# An antibody Fv against holo-[acyl-carrier-protein] synthase

The starting design is an antibody Fv that sits across a short loop and the neighbouring helices of holo-[acyl-carrier-protein] synthase from the Terrabacteria group.

Target sequence: MKASPFRVGIDLVAVQQVRESLERYGQRYLQRIFTDDEQSYCLSLATAQAQIASLSARFAAKEATMKVLRIERGIDWRQIEVRRWPEGYCDLVLSGEAALLAQERGICTLSLSLSHEAEYATAIVIADFF

Starting design: VH: EVQLLESGGDLIQPGGSLRLSCAASGVTLSEHLMSWVRQAPGKGLEWVSIILPWGITYYADSVKGRFTISRDNSKNTLYLQMHSLRAEDTAVYYCARQVDGGAIDVWGKGTTVTVSS VL: DIVMTQSPSFLSASVGDRVTITCRASQGFSEYLAWYQQKPGKAPKLLIQAASKLASGVPSRFSGSGSGTEFTLTISSLQPEDFATYYCQQRNYRSITFGQGTKVEIK

Co-folded model of the target and the binder:
């Protein structure tokens, strides 16, 4: 397969989907999908709506990253972590099997942009290659 | 405007049980982070418990296993059920609403619990 | 848990003085630090959130700064109504930790 100069993954998530999962499974859902650092930021937000929007954006980022890595299932979602900087921007941090797979596929860097509005959250992930 | 009014504080013997209530107006409790914070006479502020909008609860080590935070959404009321009370639980108990980053922007007036034999 | 240590524990000052209170965390956290003012017999009042953001209705003589493990509350020109006890506070999603307090009294 001939690699392009970069690869793009995009995901759009209905916030209600994440809300329903959180309401159904509670803390078990959070611990399965989100890292402690992601939970620390998202769950410190004042309102349910702010919390669910921020969680949904991270959910979208993880899904977009899995598209870039061409992962179908069977990976620990917490190995794809959204890291928030004090300035407000976010980066991706890969660990474990996700990091190994990115290395095996020749990915040099991953770039992330997040947005959310009312009912939806979206993420775009761009991989460039060696 | 958000108002929080605590009630249920009393004089009680060690080992006793008590339930504090916090009636809220101007805010829907199920949509916000809510906490109980206490202050012993002449002492500083001590966090007691927090309930997340999703019903997930956390407790300070000093009260874990003895206190339960809960809410009744139909009454828009926050509760703190206290069991096995000790002298060191003597304090003014505040109901608290949090804003982003965990700051508390609304405090109730407090209700006083005195645990004495 | 993060331990929050305030200094000084007690401060005597005159009206018009510049007052600085320091809060140190036992380990680093981000910008989510708050400051409170409490007068005797009253509930605390929020002054500063997110280390430096002034709460609604708080006079501009109050300011906050800092990051990581060290934060400061500054009152640029102390007023008679500013004699109170001040607390810093951090939060993670599981717990809240307050400093031990700094009492500011009139000299």
């Amino acid at each position: 397969m001939k690699a392009s100069p970069f690869r793009v993954g995009i995901d759009l998530v209905a916030v209600q989907q994440v809300r329903e999962s959180l309401e159904r499974y509670g803390q078990r859902y959070l611990q399965r999908i989100f890292t402690d650092d992601e939970q620390s930021y998202c769950l410190s937000l004042a309102t349910a709506q702010a919390q669910i929007a921020s969680l949904s954006a991270r959910f979208a980022a993880k899904e977009a990253t899995m598209k870039v890595l061409r992962i179908e299932r069977g990976i620990d979602w917490r190995q794809i972590e959204v890291r928030r900087w004090p300035e407000g921007y976010c980066d991706l941090v890969l660990s474990g099997e996700a990091a190994l797979l990115a290395q095996e596929r020749g990915i040099c860097t991953l770039s992330l942009s997040l947005s959310h509005e009312a009912e939806y959250a979206t993420a775009i992930v761009i991989a460039d290659f060696f | 405007e958000v108002q929080l009014l605590e009630s249920g504080g009393d004089l009680i013997q060690p080992g006793g049980s008590l339930r504090l209530s916090c009636a809220a107006s101007g805010v829907t409790l199920s949509e916000h982070l809510m906490s109980w914070v206490r202050q012993a006479p002449g002492k500083g502020l001590e966090w007691v418990s927090i309930i997340l909008p999703w019903g997930i609860t956390y407790y300070a080590d000093s009260v874990k296993g003895r206190f339960t935070i809960s809410r009744d959404n139909s009454k828009n009321t926050l509760y703190l059920q206290m069991h096995s009370l000790r002298a060191e639980d003597t304090a003014v108990y505040y109901c608290a609403r949090q804003v982003d980053g965990g700051a508390i922007d609304v405090w109730g007036k407090g209700t006083t619990v005195t645990v004495s034999s | 848990d993060i331990v929050m240590t305030q200094s000084p524990s007690f401060l005597s000052a005159s009206v018009g003085d510049r007052v600085t209170i320091t809060c140190r965390a036992s380990q680093g956290f981000s910008e989510y630090l708050a400051w409170y003012q409490q007068k005797p017999g009253k509930a605390p009042k929020l002054l500063i959130q997110a280390a430096s953001k002034l709460a609604s209705g708080v006079p501009s003589r109050f300011s906050g700064s800092g990051s990581g493990t060290e934060f400061t509350l500054t009152i640029s020109s102390l007023q008679p109504e500013d004699f109170a006890t001040y607390y810093c506070q951090q939060r993670n999603y599981r717990s809240i930790t307050f400093g031990q307090g700094t009492k500011v009294e009139i000299k």

Every structure and binding verdict here comes from computation, not experiment. H: and L: mark the heavy and light chains, each numbered sequentially; unprefixed residues belong to the target.

H:Glu31, H:Leu33 and H:Gly101 make backbone-to-backbone hydrogen bonds with Ala48, Ala46 and Ser44, respectively, and H:Asp100 bonds to the Ala46 backbone. H:Leu52 rests on Leu43, and H:Pro53 on Ala48 and Gln51. H:Trp54 lies against Arg19, Leu22, Ala48 and Ile52, while L:Arg91 and L:Tyr93 meet the helix ending at Ser44.

Each candidate modifies the parent, the best design so far.

## CDR-L3 and the heavy-chain loops

What do H:E31T, L:E31D, L:N92R and L:Y93F do together?

Result: The score is about level, so the parent stays. H:Thr31 keeps the backbone bond to Ala48, L:Asp31 settles against Pro86, and L:Arg92 gains a salt bridge with Asp37. L:Phe93 trades packing against Gln39, Ser40 and Leu43 for Asp36 contact and a backbone bond to Ser40. Gains and losses may cancel.

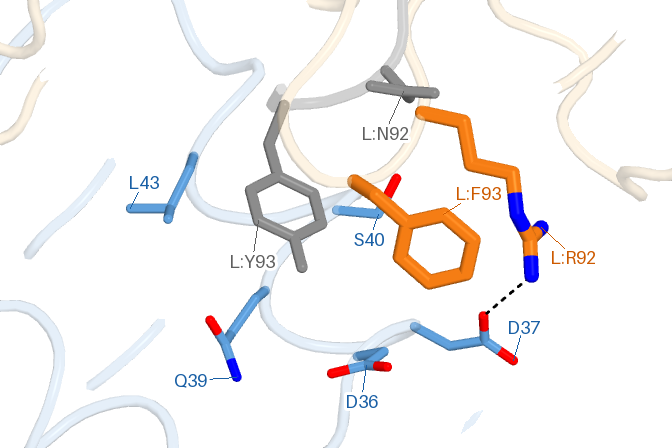
L:Y93F and L:N92R, old side chains gray and new ones orange, with target Asp36, Asp37, Gln39, Ser40 and Leu43 in blue. The close-ups each come from a single predicted structure, whose polar contacts are dashed; only those that persist from model to model count as bonds in the text.

How does H:P53E fare?

Result: It is predicted to be very harmful and is dropped. Proline nestles against Ala48 and Gln51, whereas the glutamate candidate cannot be placed reliably. A flexible, charged chain plausibly suits this spot less than a compact, rigid ring.

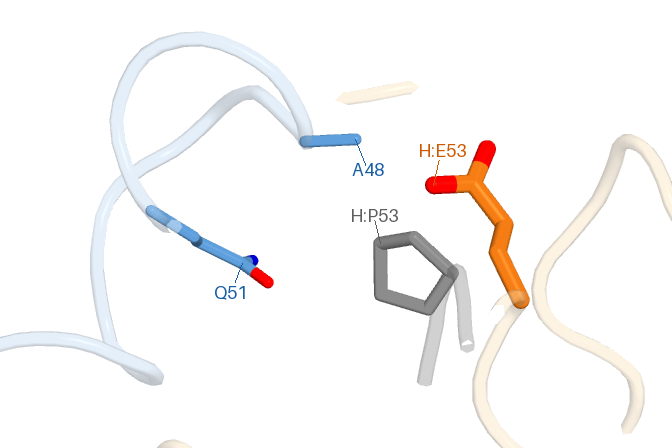
H:P53E beside target Ala48 and Gln51.

What follows from H:V99A?

Result: The substitution is predicted to be harmless but is not adopted. Both side chains only graze Ser44 and Ala46, and H:Leu33 loses its Ala46 bond without evident cost.

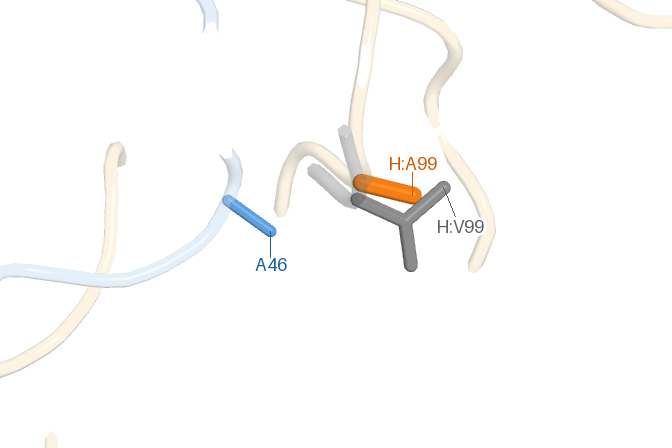
H:V99A near target Ala46.

What about combining H:L52Y, H:Q98N, H:V99A and H:G102N?

Result: This candidate is far superior by the score and becomes the parent. H:Tyr52 keeps leucine's packing on Leu43 and adds a hydrogen bond to its backbone, while H:Asn102 bonds to the Ser44 backbone. H:Asn98 and H:Ala99 make little or no contact. The Fv shifts, bringing H:Gly101 and L:Tyr32 onto Ala46 but losing the backbone bonds of H:Glu31 and H:Leu33. Polar groups reaching exposed backbone may help, though no single substitution can be credited.

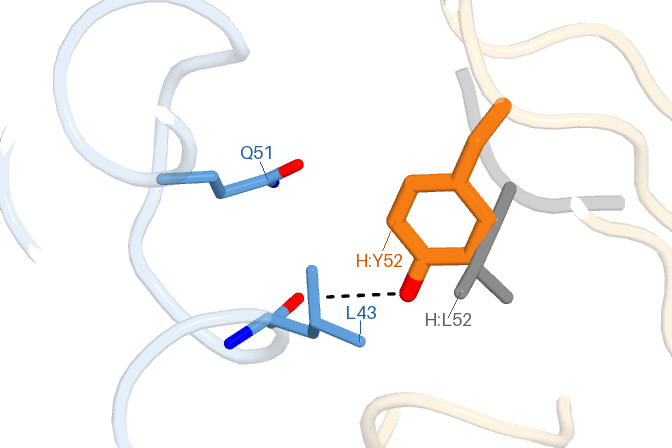
H:L52Y with target Leu43 and Gln51.

## CDR-H1, CDR-L1 and CDR-H3

What does H:L33S do?

Result: It is predicted to boost binding and is carried forward. Leucine only brushes Ala48 and Gln51; serine hydrogen-bonds to Gln51. As the pose shifts, H:Glu31 and H:Pro53 regain Ala48 and H:His32 bonds to the Ala46 backbone, while the bonds from H:Tyr52 to Leu43 and H:Gly101 to Ala46 disappear. A small polar residue may let CDR-H1 sit closer.

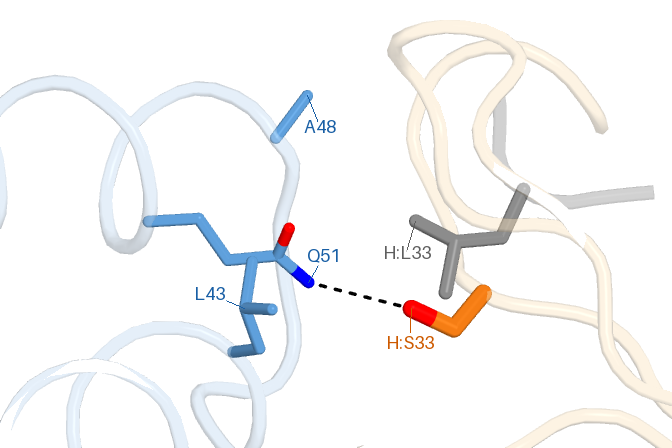
H:L33S among target Leu43, Ala48 and Gln51.

How does L:S30K compare with the parent?

Result: The two score about alike, and serine stays. Neither residue holds a lasting target contact, so the added charge apparently finds no partner.

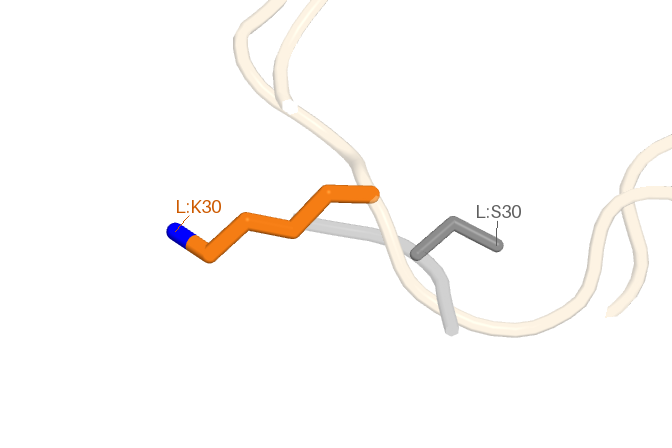
L:S30K, with no target residue near enough to draw.

What happens with H:E31D?

Result: Predicted binding hardly moves, and the parent is retained. The bond to Ala48 uses the backbone, which probably explains why a shorter side chain serves equally well.

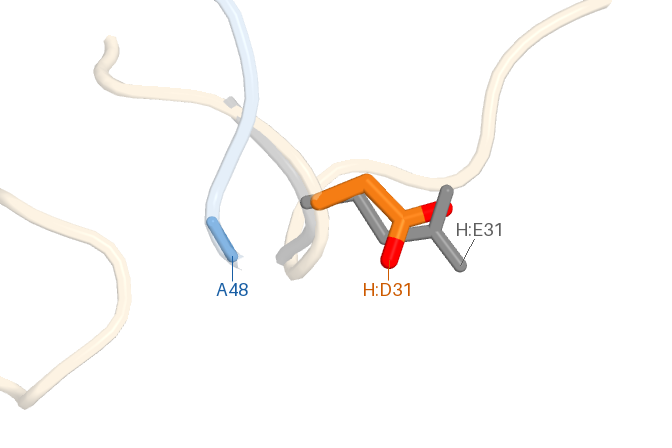
H:E31D next to target Ala48.

How do H:S30Q, H:S33G, H:G101F and H:N102I fare as a set?

Result: They are predicted to diminish binding and are discarded. H:Gln30 still only skims Ala48, H:Phe101 keeps the backbone bond to Ser44, and H:Ile102 adds packing and another backbone bond there. H:Gly33, lacking a hydroxyl, loses the Gln51 bond. That loss may outweigh the gains, but it is not tested alone.

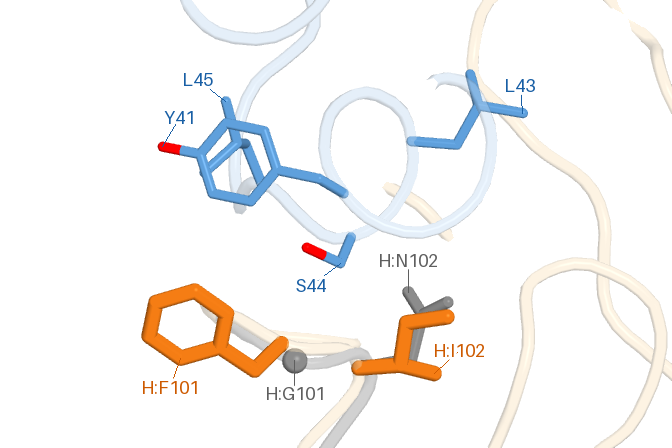
H:G101F and H:N102I with target Tyr41, Leu43, Ser44 and Leu45.

## CDR-H2 and surrounding loops

What is the effect of H:Y52Q?

Result: The candidate is inferior by the score, so tyrosine stays. Glutamine still contacts Leu43 and adds a bond to Gln51, but L:Tyr93 leaves Leu43, and H:Ile56 replaces H:Tyr58 against Gln27. A broad ring may cover the hydrophobic Leu43 better than a flexible amide.

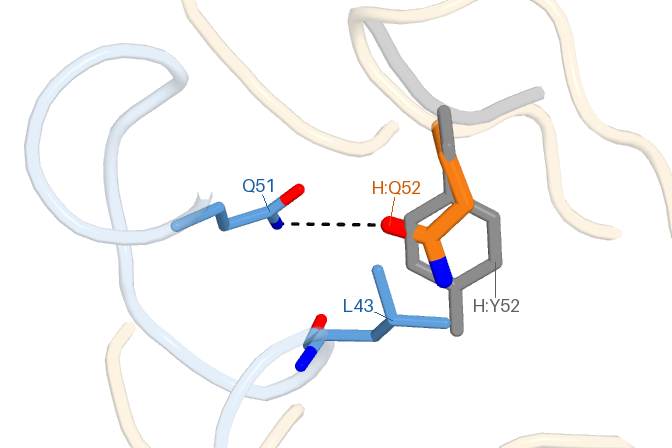
H:Y52Q beside target Leu43 and Gln51.

What comes of H:S33G, H:Y58F, H:D100E and H:N102S?

Result: The combination is predicted to be harmful and is set aside. H:Phe58 keeps Gln27 contact, but H:Glu100 loses the Ala46 bond and H:Ser102 has no stable contact. Gln51 loses its bonds to both H:Ser33 and H:Trp54. Both glycine-bearing candidates thus point toward the serine's importance, although other substitutions could be responsible.

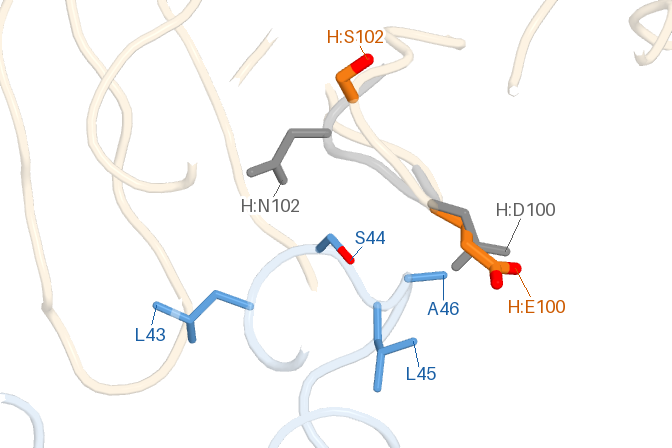
H:D100E and H:N102S along target Leu43, Ser44, Leu45 and Ala46.

Where do H:S30F, H:Y52H, H:P53L and H:Y58W leave the design?

Result: It is far inferior by the score, and the parent stands. H:His52 and H:Leu53 keep their predecessors' packing partners, but H:Phe30 and H:Trp58 find no lasting contact. The H:Glu31 bond to Ala48 goes, as do both bonds to Gln51. Added bulk may disturb the fit, though the cause cannot be isolated.

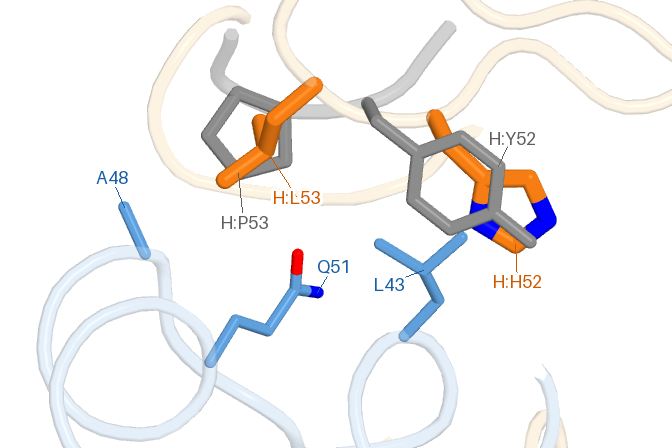
H:P53L and H:Y52H with target Leu43, Ala48 and Gln51.

What happens when H:P53E joins H:Y58M, H:D100S and L:N92H?

Result: The set is predicted to diminish binding sharply and is rejected. The parent uses these heavy-chain positions to contact Ala48, Gln51, Gln27 and Ala46; the candidate yields no dependable pose to compare. H:P53E is the likeliest cause, since it does similar damage alone.

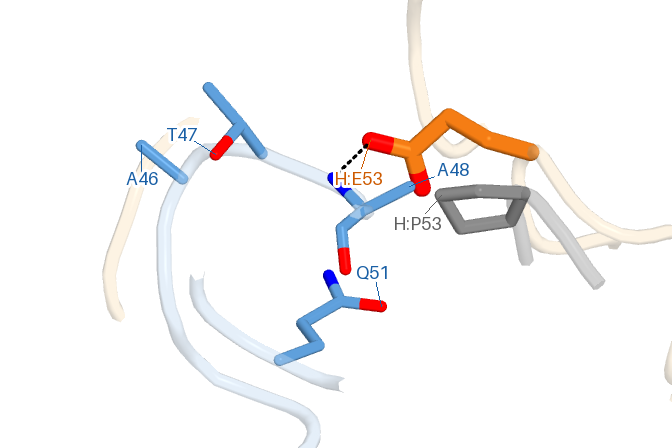
H:P53E near target Ala46, Thr47, Ala48 and Gln51.

How does H:W54F fare?

Result: It is predicted to be helpful and enters the parent. Phenylalanine keeps the packing against Arg19, Leu22, Ala48 and Ile52 and adds Glu23, while giving up tryptophan's hydrogen bond to Gln51. The smaller ring may fit better among these nonpolar side chains and the carbon stems of the charged ones.

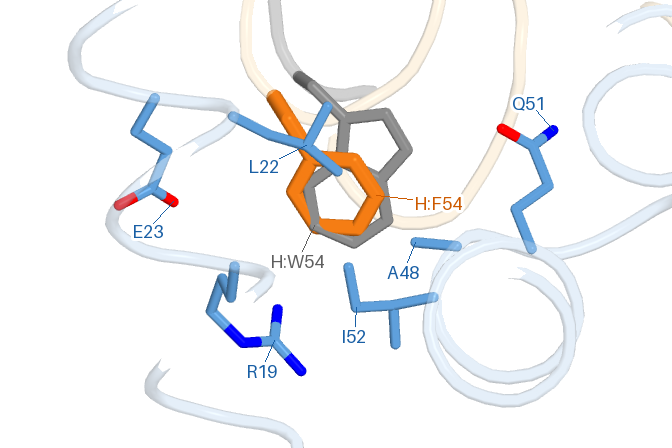
H:W54F among target Arg19, Leu22, Glu23, Ala48, Gln51 and Ile52.

What does H:P53Y do?

Result: Tyrosine is far inferior by the score, so proline remains. It bonds to Arg19 and lies against Ala48 and Ile52, but proline's Gln51 contact is lost and H:Phe54 comes off Ala48. As with glutamate and leucine, a larger residue lacking proline's backbone constraint may unsettle the loop.

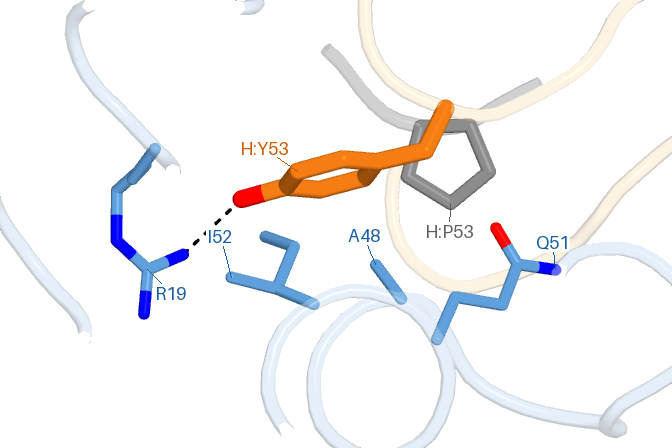
H:P53Y with target Arg19, Ala48, Gln51 and Ile52.

## CDR-L3 and CDR-H3

What follows from L:R91P?

Result: It is predicted to be harmless, and the parent is kept. Arginine hydrogen-bonds to Ser40 and leans on Ser44; proline does neither, and L:Tyr32 also leaves Ser44. The contacts do not explain why this costs so little.

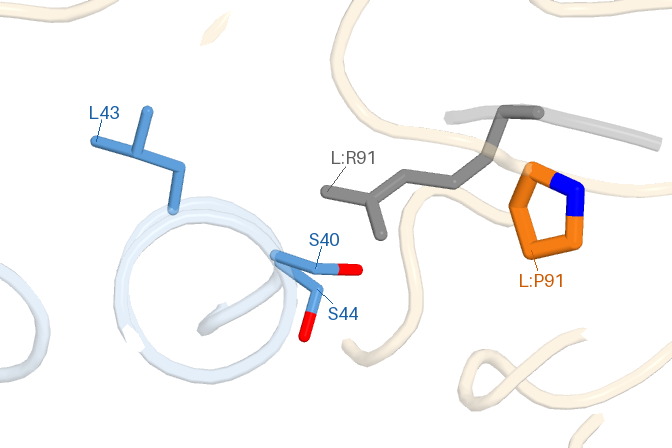
L:R91P beside target Ser40, Leu43 and Ser44.

How does L:Y93L compare?

Result: The score is essentially unchanged, and tyrosine stays. Leucine loses the hydrogen bond and packing with Asp36 but still covers Gln39, Ser40 and Leu43, suggesting that nonpolar contact with this helix suffices.

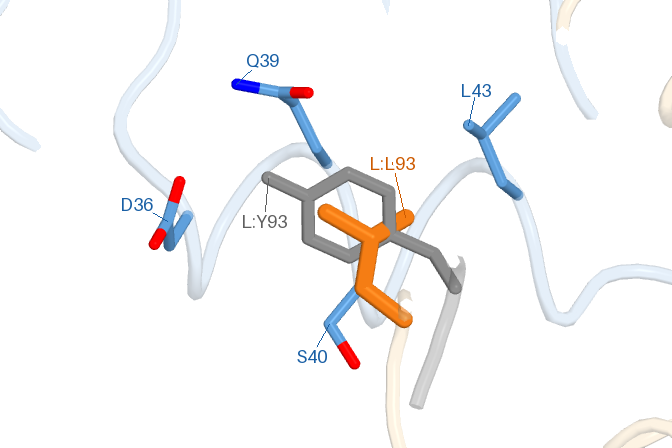
L:Y93L along target Asp36, Gln39, Ser40 and Leu43.

What is the effect of H:D100F?

Result: Predicted binding is about the same, so the substitution is not taken up. Aspartate's bond to the Ala46 backbone gives way to ring packing on Ser44 and Leu45, apparently an even exchange.

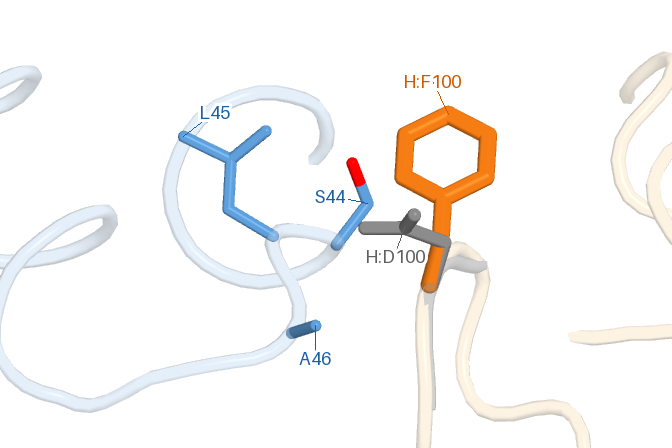
H:D100F with target Ser44, Leu45 and Ala46.

## The whole interface

The best design carries H:L33S, H:L52Y, H:W54F, H:Q98N, H:V99A and H:G102N. It is far superior to the start by the score, and its interface is predicted with confidence.

Final design: VH: EVQLLESGGDLIQPGGSLRLSCAASGVTLSEHSMSWVRQAPGKGLEWVSIIYPFGITYYADSVKGRFTISRDNSKNTLYLQMHSLRAEDTAVYYCARNADGNAIDVWGKGTTVTVSS VL: DIVMTQSPSFLSASVGDRVTITCRASQGFSEYLAWYQQKPGKAPKLLIQAASKLASGVPSRFSGSGSGTEFTLTISSLQPEDFATYYCQQRNYRSITFGQGTKVEIK

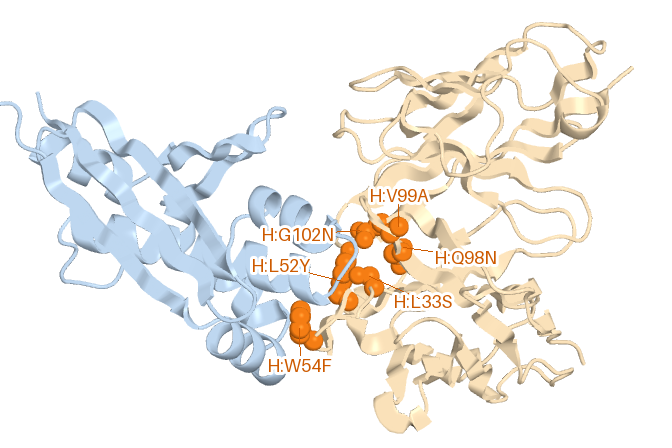
The final complex, target pale blue and binder pale orange, with side chains that differ from the start as orange spheres.

The predictions favor a binder that hydrogen-bonds to the target backbone from Leu43 to Ala48, here through H:Glu31, H:His32, H:Asp100, H:Gly101 and H:Asn102, while CDR-H2 packs against the helices. They favor a small hydroxyl at H:33 for Gln51, tyrosine at H:52 over Leu43, compact proline at H:53 against Ala48, and phenylalanine rather than tryptophan at H:54 beside Leu22 and Ile52. Positions H:31, H:99, H:100, L:30, L:91 and L:93 tolerate the single substitutions tried.

Above all, the predictions argue against replacing H:Pro53 with a charged or bulky residue. They also disfavor glutamine at H:52 and, less certainly, glycine at H:33. An extra hydrogen bond does not ensure better predicted binding when neighbouring packing is lost.